Biochemist: How does a small protein grip a surface where acidic side chains, which are costly to strip of water, lie among aromatic and aliphatic ones? That is the problem posed by this site on a lipocalin-like domain-containing protein from Croceibacter atlanticus.

The target is: MKTFKLILLAAIIACTTASCSSDDDSNNGDVADFNTLIIGQWRLTSEVINGEPEPLDDCETSSTITFSEDTVTSVYVYTNDENECETETPDVSTYTISGNTVTISYDGGSDSGSIETLNNSTLTFSFTDSFGDETEVFTTTYTRVN

The starting minibinder, 78 residues long, is: DEEFFRAIRARISDEEYARIRAFAERLKKRSKNPKLVDRFLQLLSRFKYNPHASAIQRHRDRRRLERKLRKIIADAEQ

Here is the predicted structure of the unmutated complex.
Amino acid sequence: MKTFKLILLAAIIACTTASCSSDDDSNNGDVADFNTLIIGQWRLTSEVINGEPEPLDDCETSSTITFSEDTVTSVYVYTNDENECETETPDVSTYTISGNTVTISYDGGSDSGSIETLNNSTLTFSFTDSFGDETEVFTTTYTRVN
Amino acid sequence: DEEFFRAIRARISDEEYARIRAFAERLKKRSKNPKLVDRFLQLLSRFKYNPHASAIQRHRDRRRLERKLRKIIADAEQ
Repeated sequence: MKTFKLILLAAIIACTTASCSSDDDSNNGDVADFNTLIIGQWRLTSEVINGEPEPLDDCETSSTITFSEDTVTSVYVYTNDENECETETPDVSTYTISGNTVTISYDGGSDSGSIETLNNSTLTFSFTDSFGDETEVFTTTYTRVN
Repeated sequence: DEEFFRAIRARISDEEYARIRAFAERLKKRSKNPKLVDRFLQLLSRFKYNPHASAIQRHRDRRRLERKLRKIIADAEQ
């Protein structure tokens, strides 16, 4: 009986050291980590508007965004009227990250959203837009290409 | 909903608008309410493009238009 209690104490200690890895709520790093982690190419995998998933077809899930040190390049792919995948002309904007806020700049203005998730495999943005009295939260998830 | 259509139409390009029209025409072919699709396109056509948005914002706006049309039709048919 007493040796059982000692084994249980040792297991608790080992579990506490093994559980040092806190996850999701604090998994977003500081600004320096986001500026490094965001670099690369990301493929569109889901879109959610006000908590409701939007349908994406196979052409659309080939869409990418690519972050360099100071630019973001968007390449959207869609199903055309002939049921073929058609690629839009790539669009290049500049961006900055401050805390969890990403700001995308264009001629005459900017667009800001929140980084909800950013790690080596997953990037999720959330943009809140208002239209009169209506507010819409658009959440977009990407998977790293490589 | 006029403010919704004005704001979004102003931010999407004419090419992106053409894709919304194509989406709407495909949806119209299967809809029990083709006049609702025509009305949606008529409302959207009243406003003009003003190119003061990123492609990322314009992509979100295109998706919002598609969702809005699907919801209008679903509400009328259900």

Structural biologist: Every structure here is predicted, and every binding outcome is inferred from those structures, not measured. Each candidate is compared with the parent sequence, meaning the best design so far.

Biochemist: In binder helix 4, R70 forms a salt bridge with target E54. What does R70N do?

Structural biologist: Predicted binding is essentially unchanged, so the parent sequence stays. N70 makes no steady target contact, which suggests that the bridge contributes little.

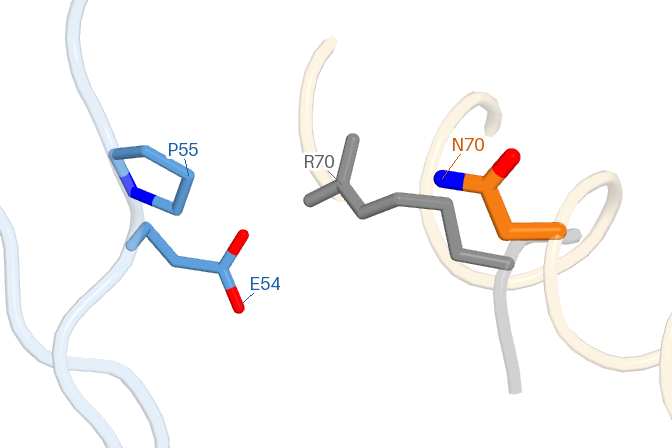
R70N near target E54 and P55, with the old side chain gray, the new one orange and target residues blue. Each close-up shows one of several predicted models, with close polar atoms joined by dashes; the text follows the consensus of the predictions, so the two can differ.

Biochemist: Y49, in binder helix 3, has no steady target contact. What about Y49G?

Structural biologist: Predicted affinity rises, and the mutation is kept. G49 has no steady contact either, but binder A53 now rests against target Y106, and binder A55 against target Y76. Glycine may let the adjoining loop settle differently.

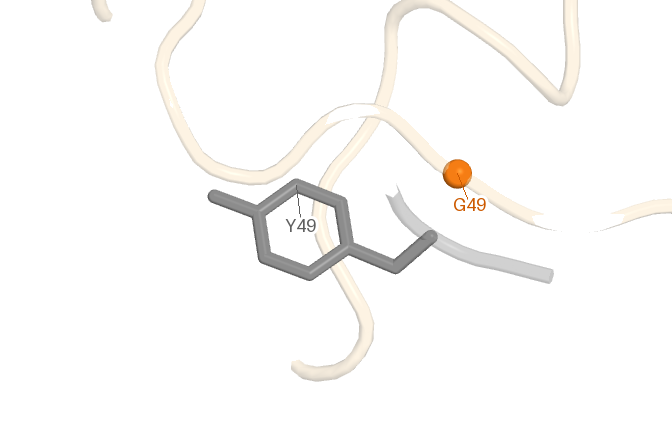
Y49G, with no target residue close enough to be drawn.

Biochemist: Binder loop residue H52 only grazes target Y106 and D107. How does H52D fare?

Structural biologist: It is predicted to bind better and becomes the parent sequence. D52 grazes the same residues. Elsewhere, binder R26 gains a hydrogen bond to the backbone of target T79 while helix 4 loses some packing, so the contacts offer no clear explanation.

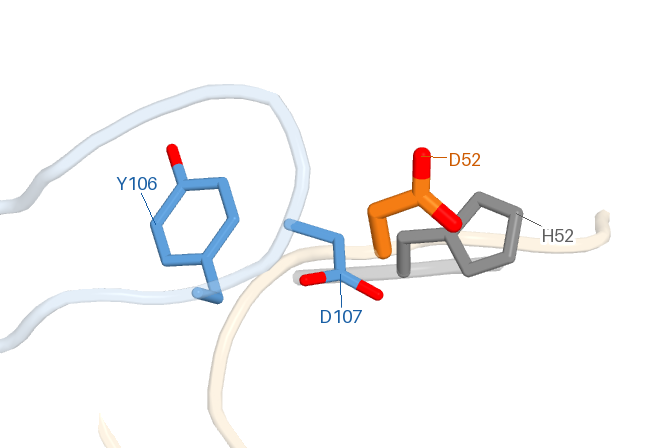
H52D beside target Y106 and D107.

Biochemist: Take A55G/R67Y/K68M, in helix 4. A55 touches target Y76 and D91, with a backbone hydrogen bond to the latter. R67 lies against target I49 and pairs with E136, while K68 has no steady partner.

Structural biologist: Together they are predicted to stabilize the complex, and all are carried forward. G55 keeps the backbone bond, Y67 lies against target I49 and E52 and hydrogen-bonds to E52, and M68 meets target F131. The binder also shifts, its helix 1 leaving F131 and contacting target Y78 and D81. The new nonpolar packing may help, but this candidate cannot apportion credit.

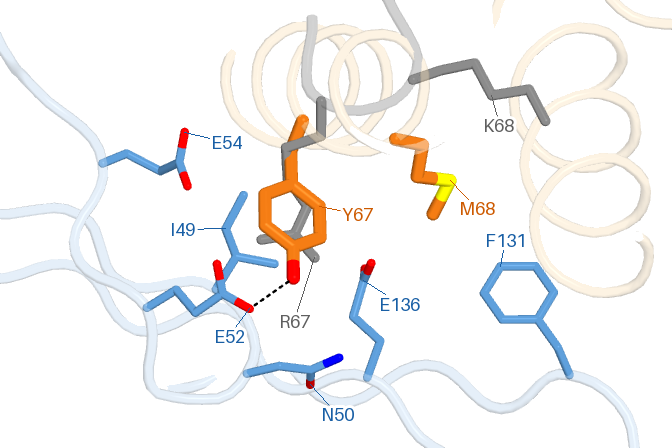
R67Y/K68M among target I49, E52, F131 and E136.

Biochemist: What if Y67R alone restores arginine, replacing that ring against target I49 and E52?

Structural biologist: Predicted affinity falls sharply, so tyrosine stays. R67 still touches I49 and forms salt bridges with target E52, E54 and E136. Charge pairing evidently does not replace a ring that both packs and hydrogen-bonds, perhaps because water competes well for those charges.

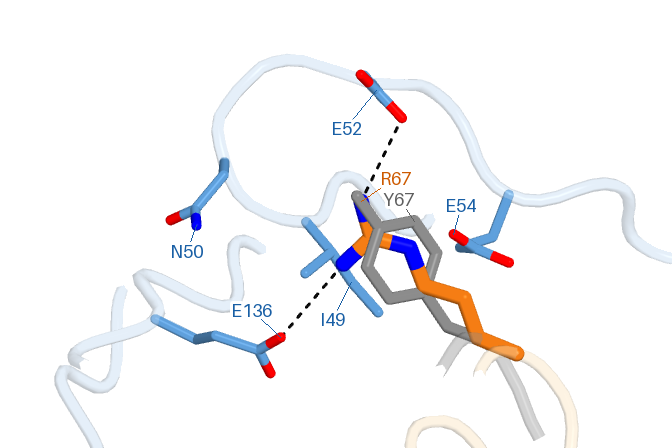
Y67R with target I49, E52, E54 and E136.

Biochemist: Binder R70 still pairs with target E54. What happens with R70I?

Structural biologist: This candidate is predicted to bind about as well and is not adopted. I70 finds no lasting partner, again suggesting a dispensable bridge.

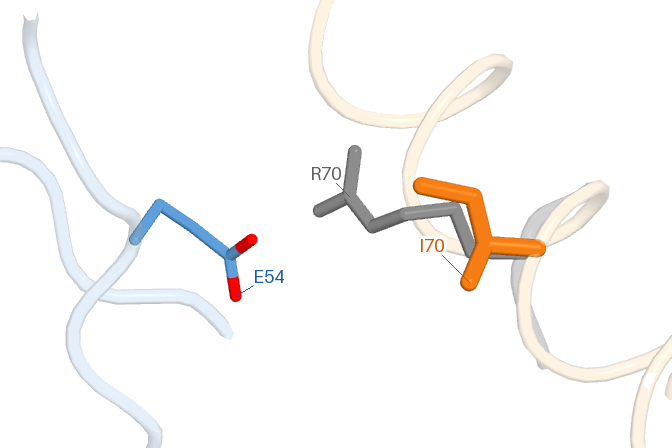
R70I near target E54.

Biochemist: R60, in binder helix 4, bridges to target D111 and lies against F127 and F138. And R60H?

Structural biologist: It is a much poorer predicted binder and is discarded. H60 keeps the aromatic contacts but loses the bridge. Histidine is shorter and mostly neutral, so it probably cannot serve the rings and the carboxylate together.

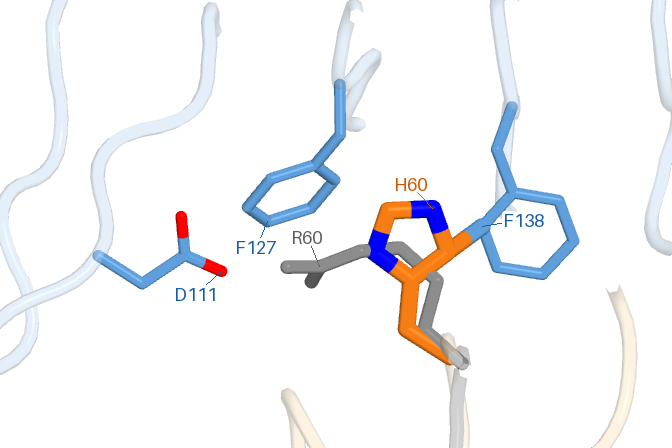
R60H beside target D111, F127 and F138.

Biochemist: Its binder neighbor H59 hydrogen-bonds to target E47 and touches Y76. What does H59W change?

Structural biologist: Predicted affinity holds about level, and histidine stays. W59 preserves those interactions and also reaches target L44 and E60. There seems to be room for the larger ring, but no clear reward for it.

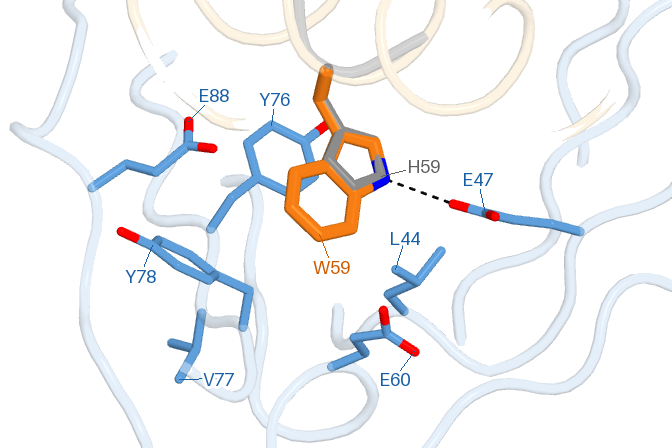
H59W among target L44, E47, E60 and Y76.

Biochemist: On the same helix, R62 pairs with target E88. How about R62K?

Structural biologist: There is no appreciable change in predicted binding, so the parent sequence stands. K62 keeps the salt bridge, suggesting that either positive side chain serves.

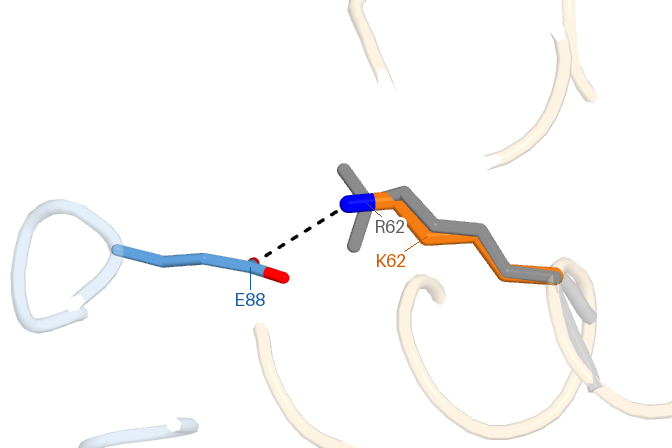
R62K next to target E88.

Biochemist: Q42, in binder helix 3, leans on target F131. What comes of Q42M?

Structural biologist: The complex is predicted to be about as stable, and the mutation is left out. M42 leans on the same ring, so glutamine may already supply the useful packing.

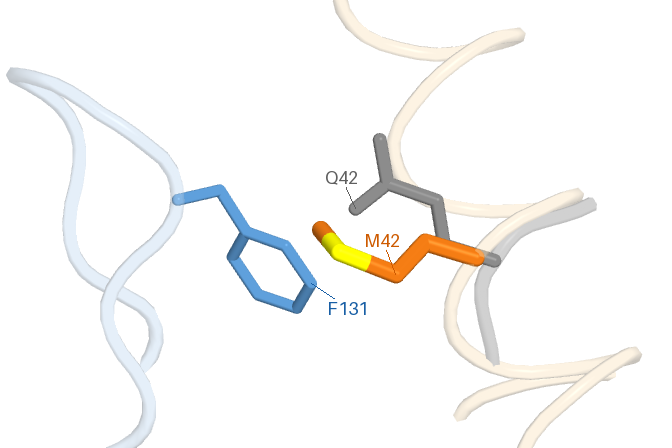
Q42M beside target F131.

Biochemist: Consider R6L/K35R/Y67L. R6, in helix 1, bridges to target D81; K35, in helix 3, skims target E134; and Y67 has its contacts with target I49 and E52.

Structural biologist: Predicted binding is greatly reduced, and none is kept. L6 touches target N80 and D81 without a bridge, R35 pairs with target D133, and L67 trades the tyrosine's partners for target E54. Losing tyrosine is a plausible cause given Y67R, though the other mutations may contribute.

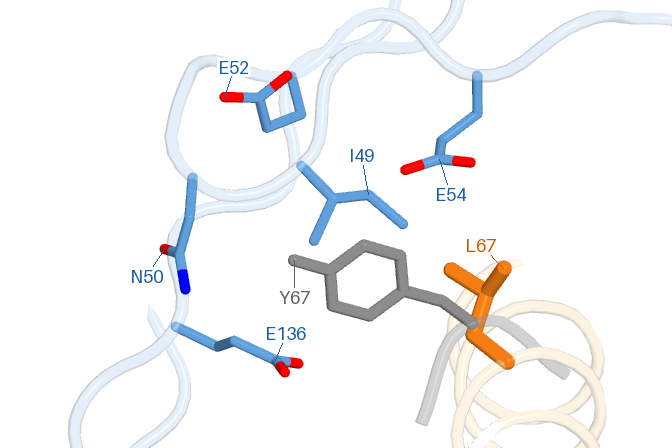
Y67L near target I49, E52 and E54.

Biochemist: And R9S/R39I/R46Y? In helix 1, R9 rests on target Y78. In helix 3, R39 touches target F131 and bridges to E134, while R46 bridges to target D129.

Structural biologist: The set is predicted to destabilize the complex and is dropped. S9 loses steady contact, I39 sits against target F131, D133 and E134, and Y46 only brushes F131. Lost charge pairing may be responsible, but no mutation is isolated.

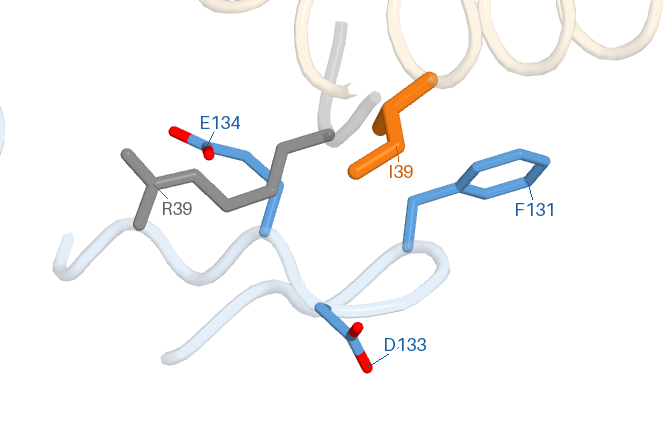
R39I with target F131, D133 and E134.

Biochemist: I56, in binder helix 4, nestles among target I65, V72, Y76 and I104. What does I56V do?

Structural biologist: It leaves predicted affinity about the same, and isoleucine remains. Of those partners, V56 retains only I104. The contacts do not explain why the loss is tolerated.

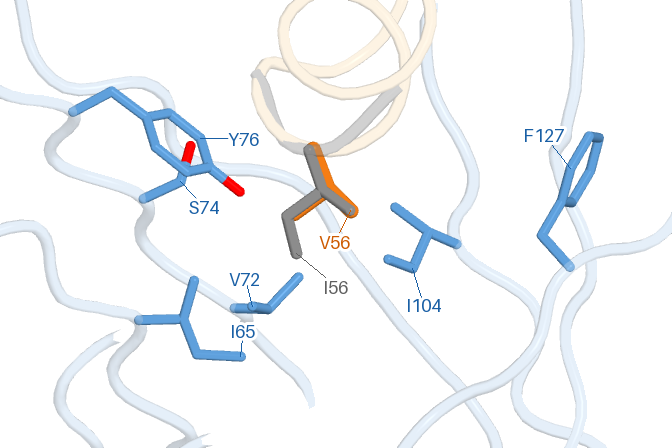
I56V among target I65, V72, Y76 and I104.

Biochemist: What about R70N in the present parent sequence, where the arginine again bridges to target E54?

Structural biologist: It is a comparable predicted binder and is not taken up. N70 has no steady contact, reinforcing the inference that this bridge adds little.

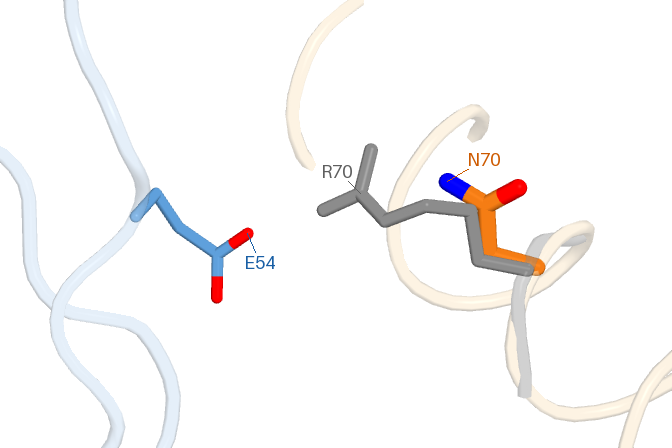
R70N beside target E54.

Biochemist: Now G55N/R60W/R64V, in helix 4. The G55 backbone bonds to target D91, and R60 spans target D111, F127 and F138. R64 bridges to target D129 and E136 and touches F138.

Structural biologist: This candidate is predicted to bind far worse and is rejected. N55 keeps the D91 bond and adds one to the backbone of target T89. W60 retains only the aromatic contacts, and V64 merely touches E136. The missing salt bridges are a likely cause, consistent with R60H, although the effects cannot be separated.

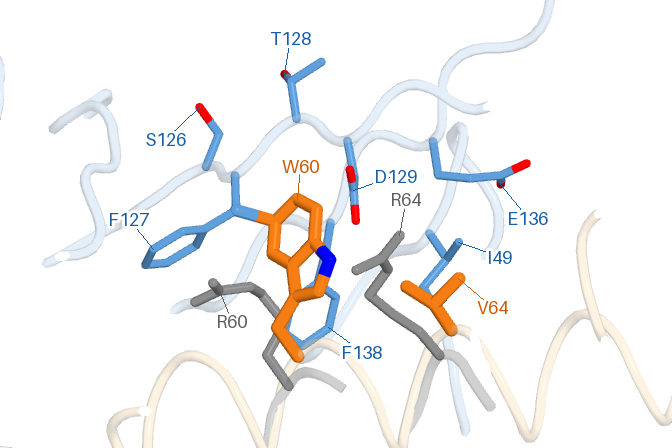
R60W/R64V among target F127, D129, E136 and F138.

Biochemist: How does R9N/R64Y/M68K compare? It alters R9 on target Y78, R64 on target D129, E136 and F138, and M68 on target F131.

Structural biologist: Predicted affinity falls, so the parent sequence remains. N9 has no steady partner. Y64 contacts target I49, E136 and F138, hydrogen-bonding to the backbone of E136 and F138, while K68 pairs with target E134 and E136. These gains apparently fail to offset the lost bridges and ring contacts, though which loss matters is unclear.

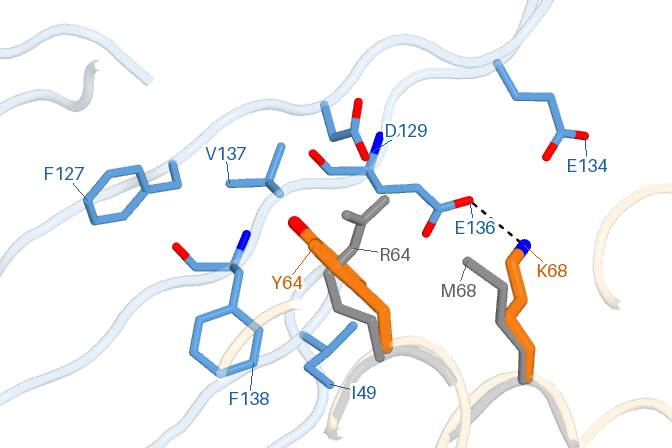
R64Y/M68K near target I49, D129, E134, E136 and F138.

Biochemist: What of R9Y/R39K/R62K? R9 contacts target Y78, R39 target F131 and E134, and R62 target E88.

Structural biologist: It is a poorer predicted binder and is set aside. Y9 keeps Y78 and hydrogen-bonds to target E60, and the lysines preserve their bridges. R62K alone is neutral, which points toward the other mutations or the combination, but the contacts give no clear reason.

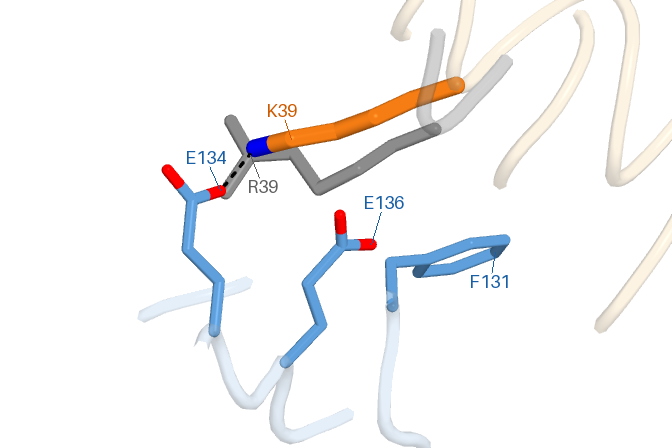
R39K beside target F131, E134 and E136.

Biochemist: Back at binder H59, which bonds to target E47 and touches Y76, what does H59Y do?

Structural biologist: It is predicted to destabilize the complex severely, so histidine stays. Y59 still bonds to E47 and lies against target L44, Y76 and T140. Elsewhere, binder R9 loses target Y78, and binder R46 its bridge to target D129. Since tryptophan is tolerated, size alone is an unlikely cause; tyrosine's hydrogen-bonding geometry may instead displace the binder.

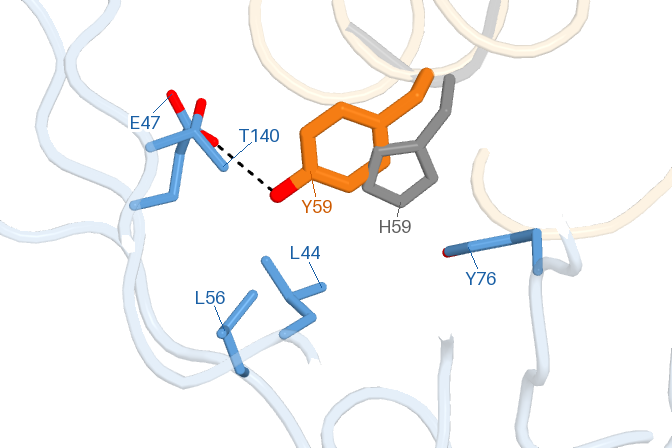
H59Y among target L44, E47, Y76 and T140.

Biochemist: And D52Q/R60K/K71D? D52 grazes target Y106, R60 spans target D111, F127 and F138, and K71, in helix 4, pairs with target E52.

Structural biologist: Predicted binding is strongly reduced, and the set is not kept. Q52 skims target Y106 and D107, K60 retains arginine's partners, and D71 loses the bridge. An acid near this acidic loop may be unfavorable, and lysine may imitate arginine imperfectly, but neither effect is isolated.

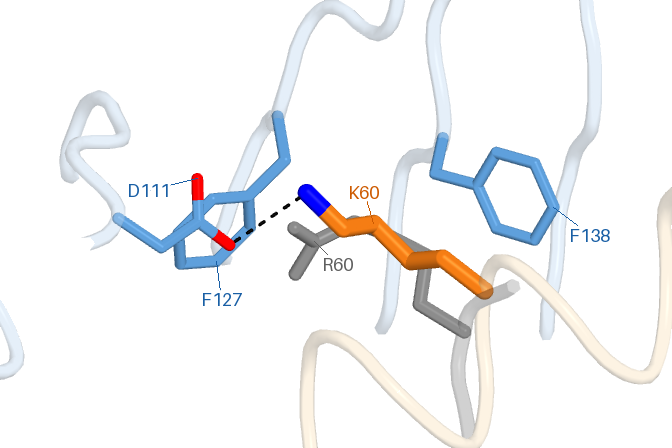
R60K with target D111, F127 and F138.

Biochemist: Which design is best overall?

Structural biologist: The one carrying Y49G/H52D/A55G/R67Y/K68M. It is predicted to bind far better than the start, and its interface is modelled with confidence.

Its sequence is: DEEFFRAIRARISDEEYARIRAFAERLKKRSKNPKLVDRFLQLLSRFKGNPDASGIQRHRDRRRLEYMLRKIIADAEQ

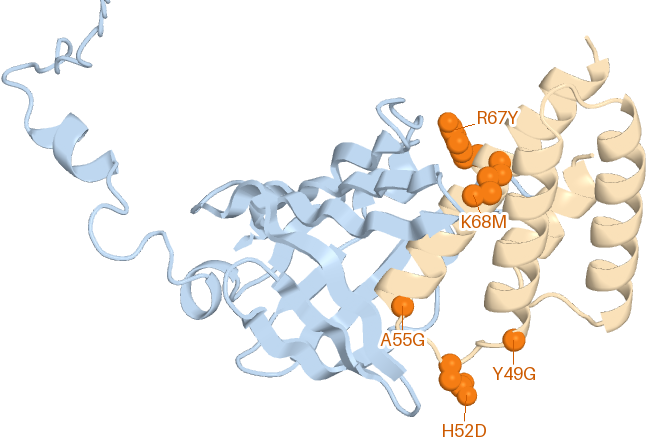
The whole final complex, with the target pale blue, the binder pale orange and side chains that differ from the start as orange spheres.

Biochemist: So what does this target want from a binder?

Structural biologist: The predictions favor an interface centered on binder helix 4, with side chains that combine packing and polar bonding. The clearest cases are arginine at 60, joining target D111 to F127 and F138, and tyrosine at 67, against target I49 and E52. Binder position 59 accepts histidine or tryptophan, 56 isoleucine or valine, and 62 arginine or lysine, while 70 tolerates losing its charge. Glycine at 49 and aspartate at 52 are also favored, probably indirectly.

Support for binder G55, R64, M68 and the contacting arginines of helices 1 and 3 is less certain, coming from combined mutations. Binder R63 bridges to target E47 and E60 but is never varied. The predictions disfavor histidine at 60, tyrosine at 59 and arginine at 67, and caution against removing several salt bridges together. Even on this acidic surface, they favor positive charge only where the side chain also suits its neighbors.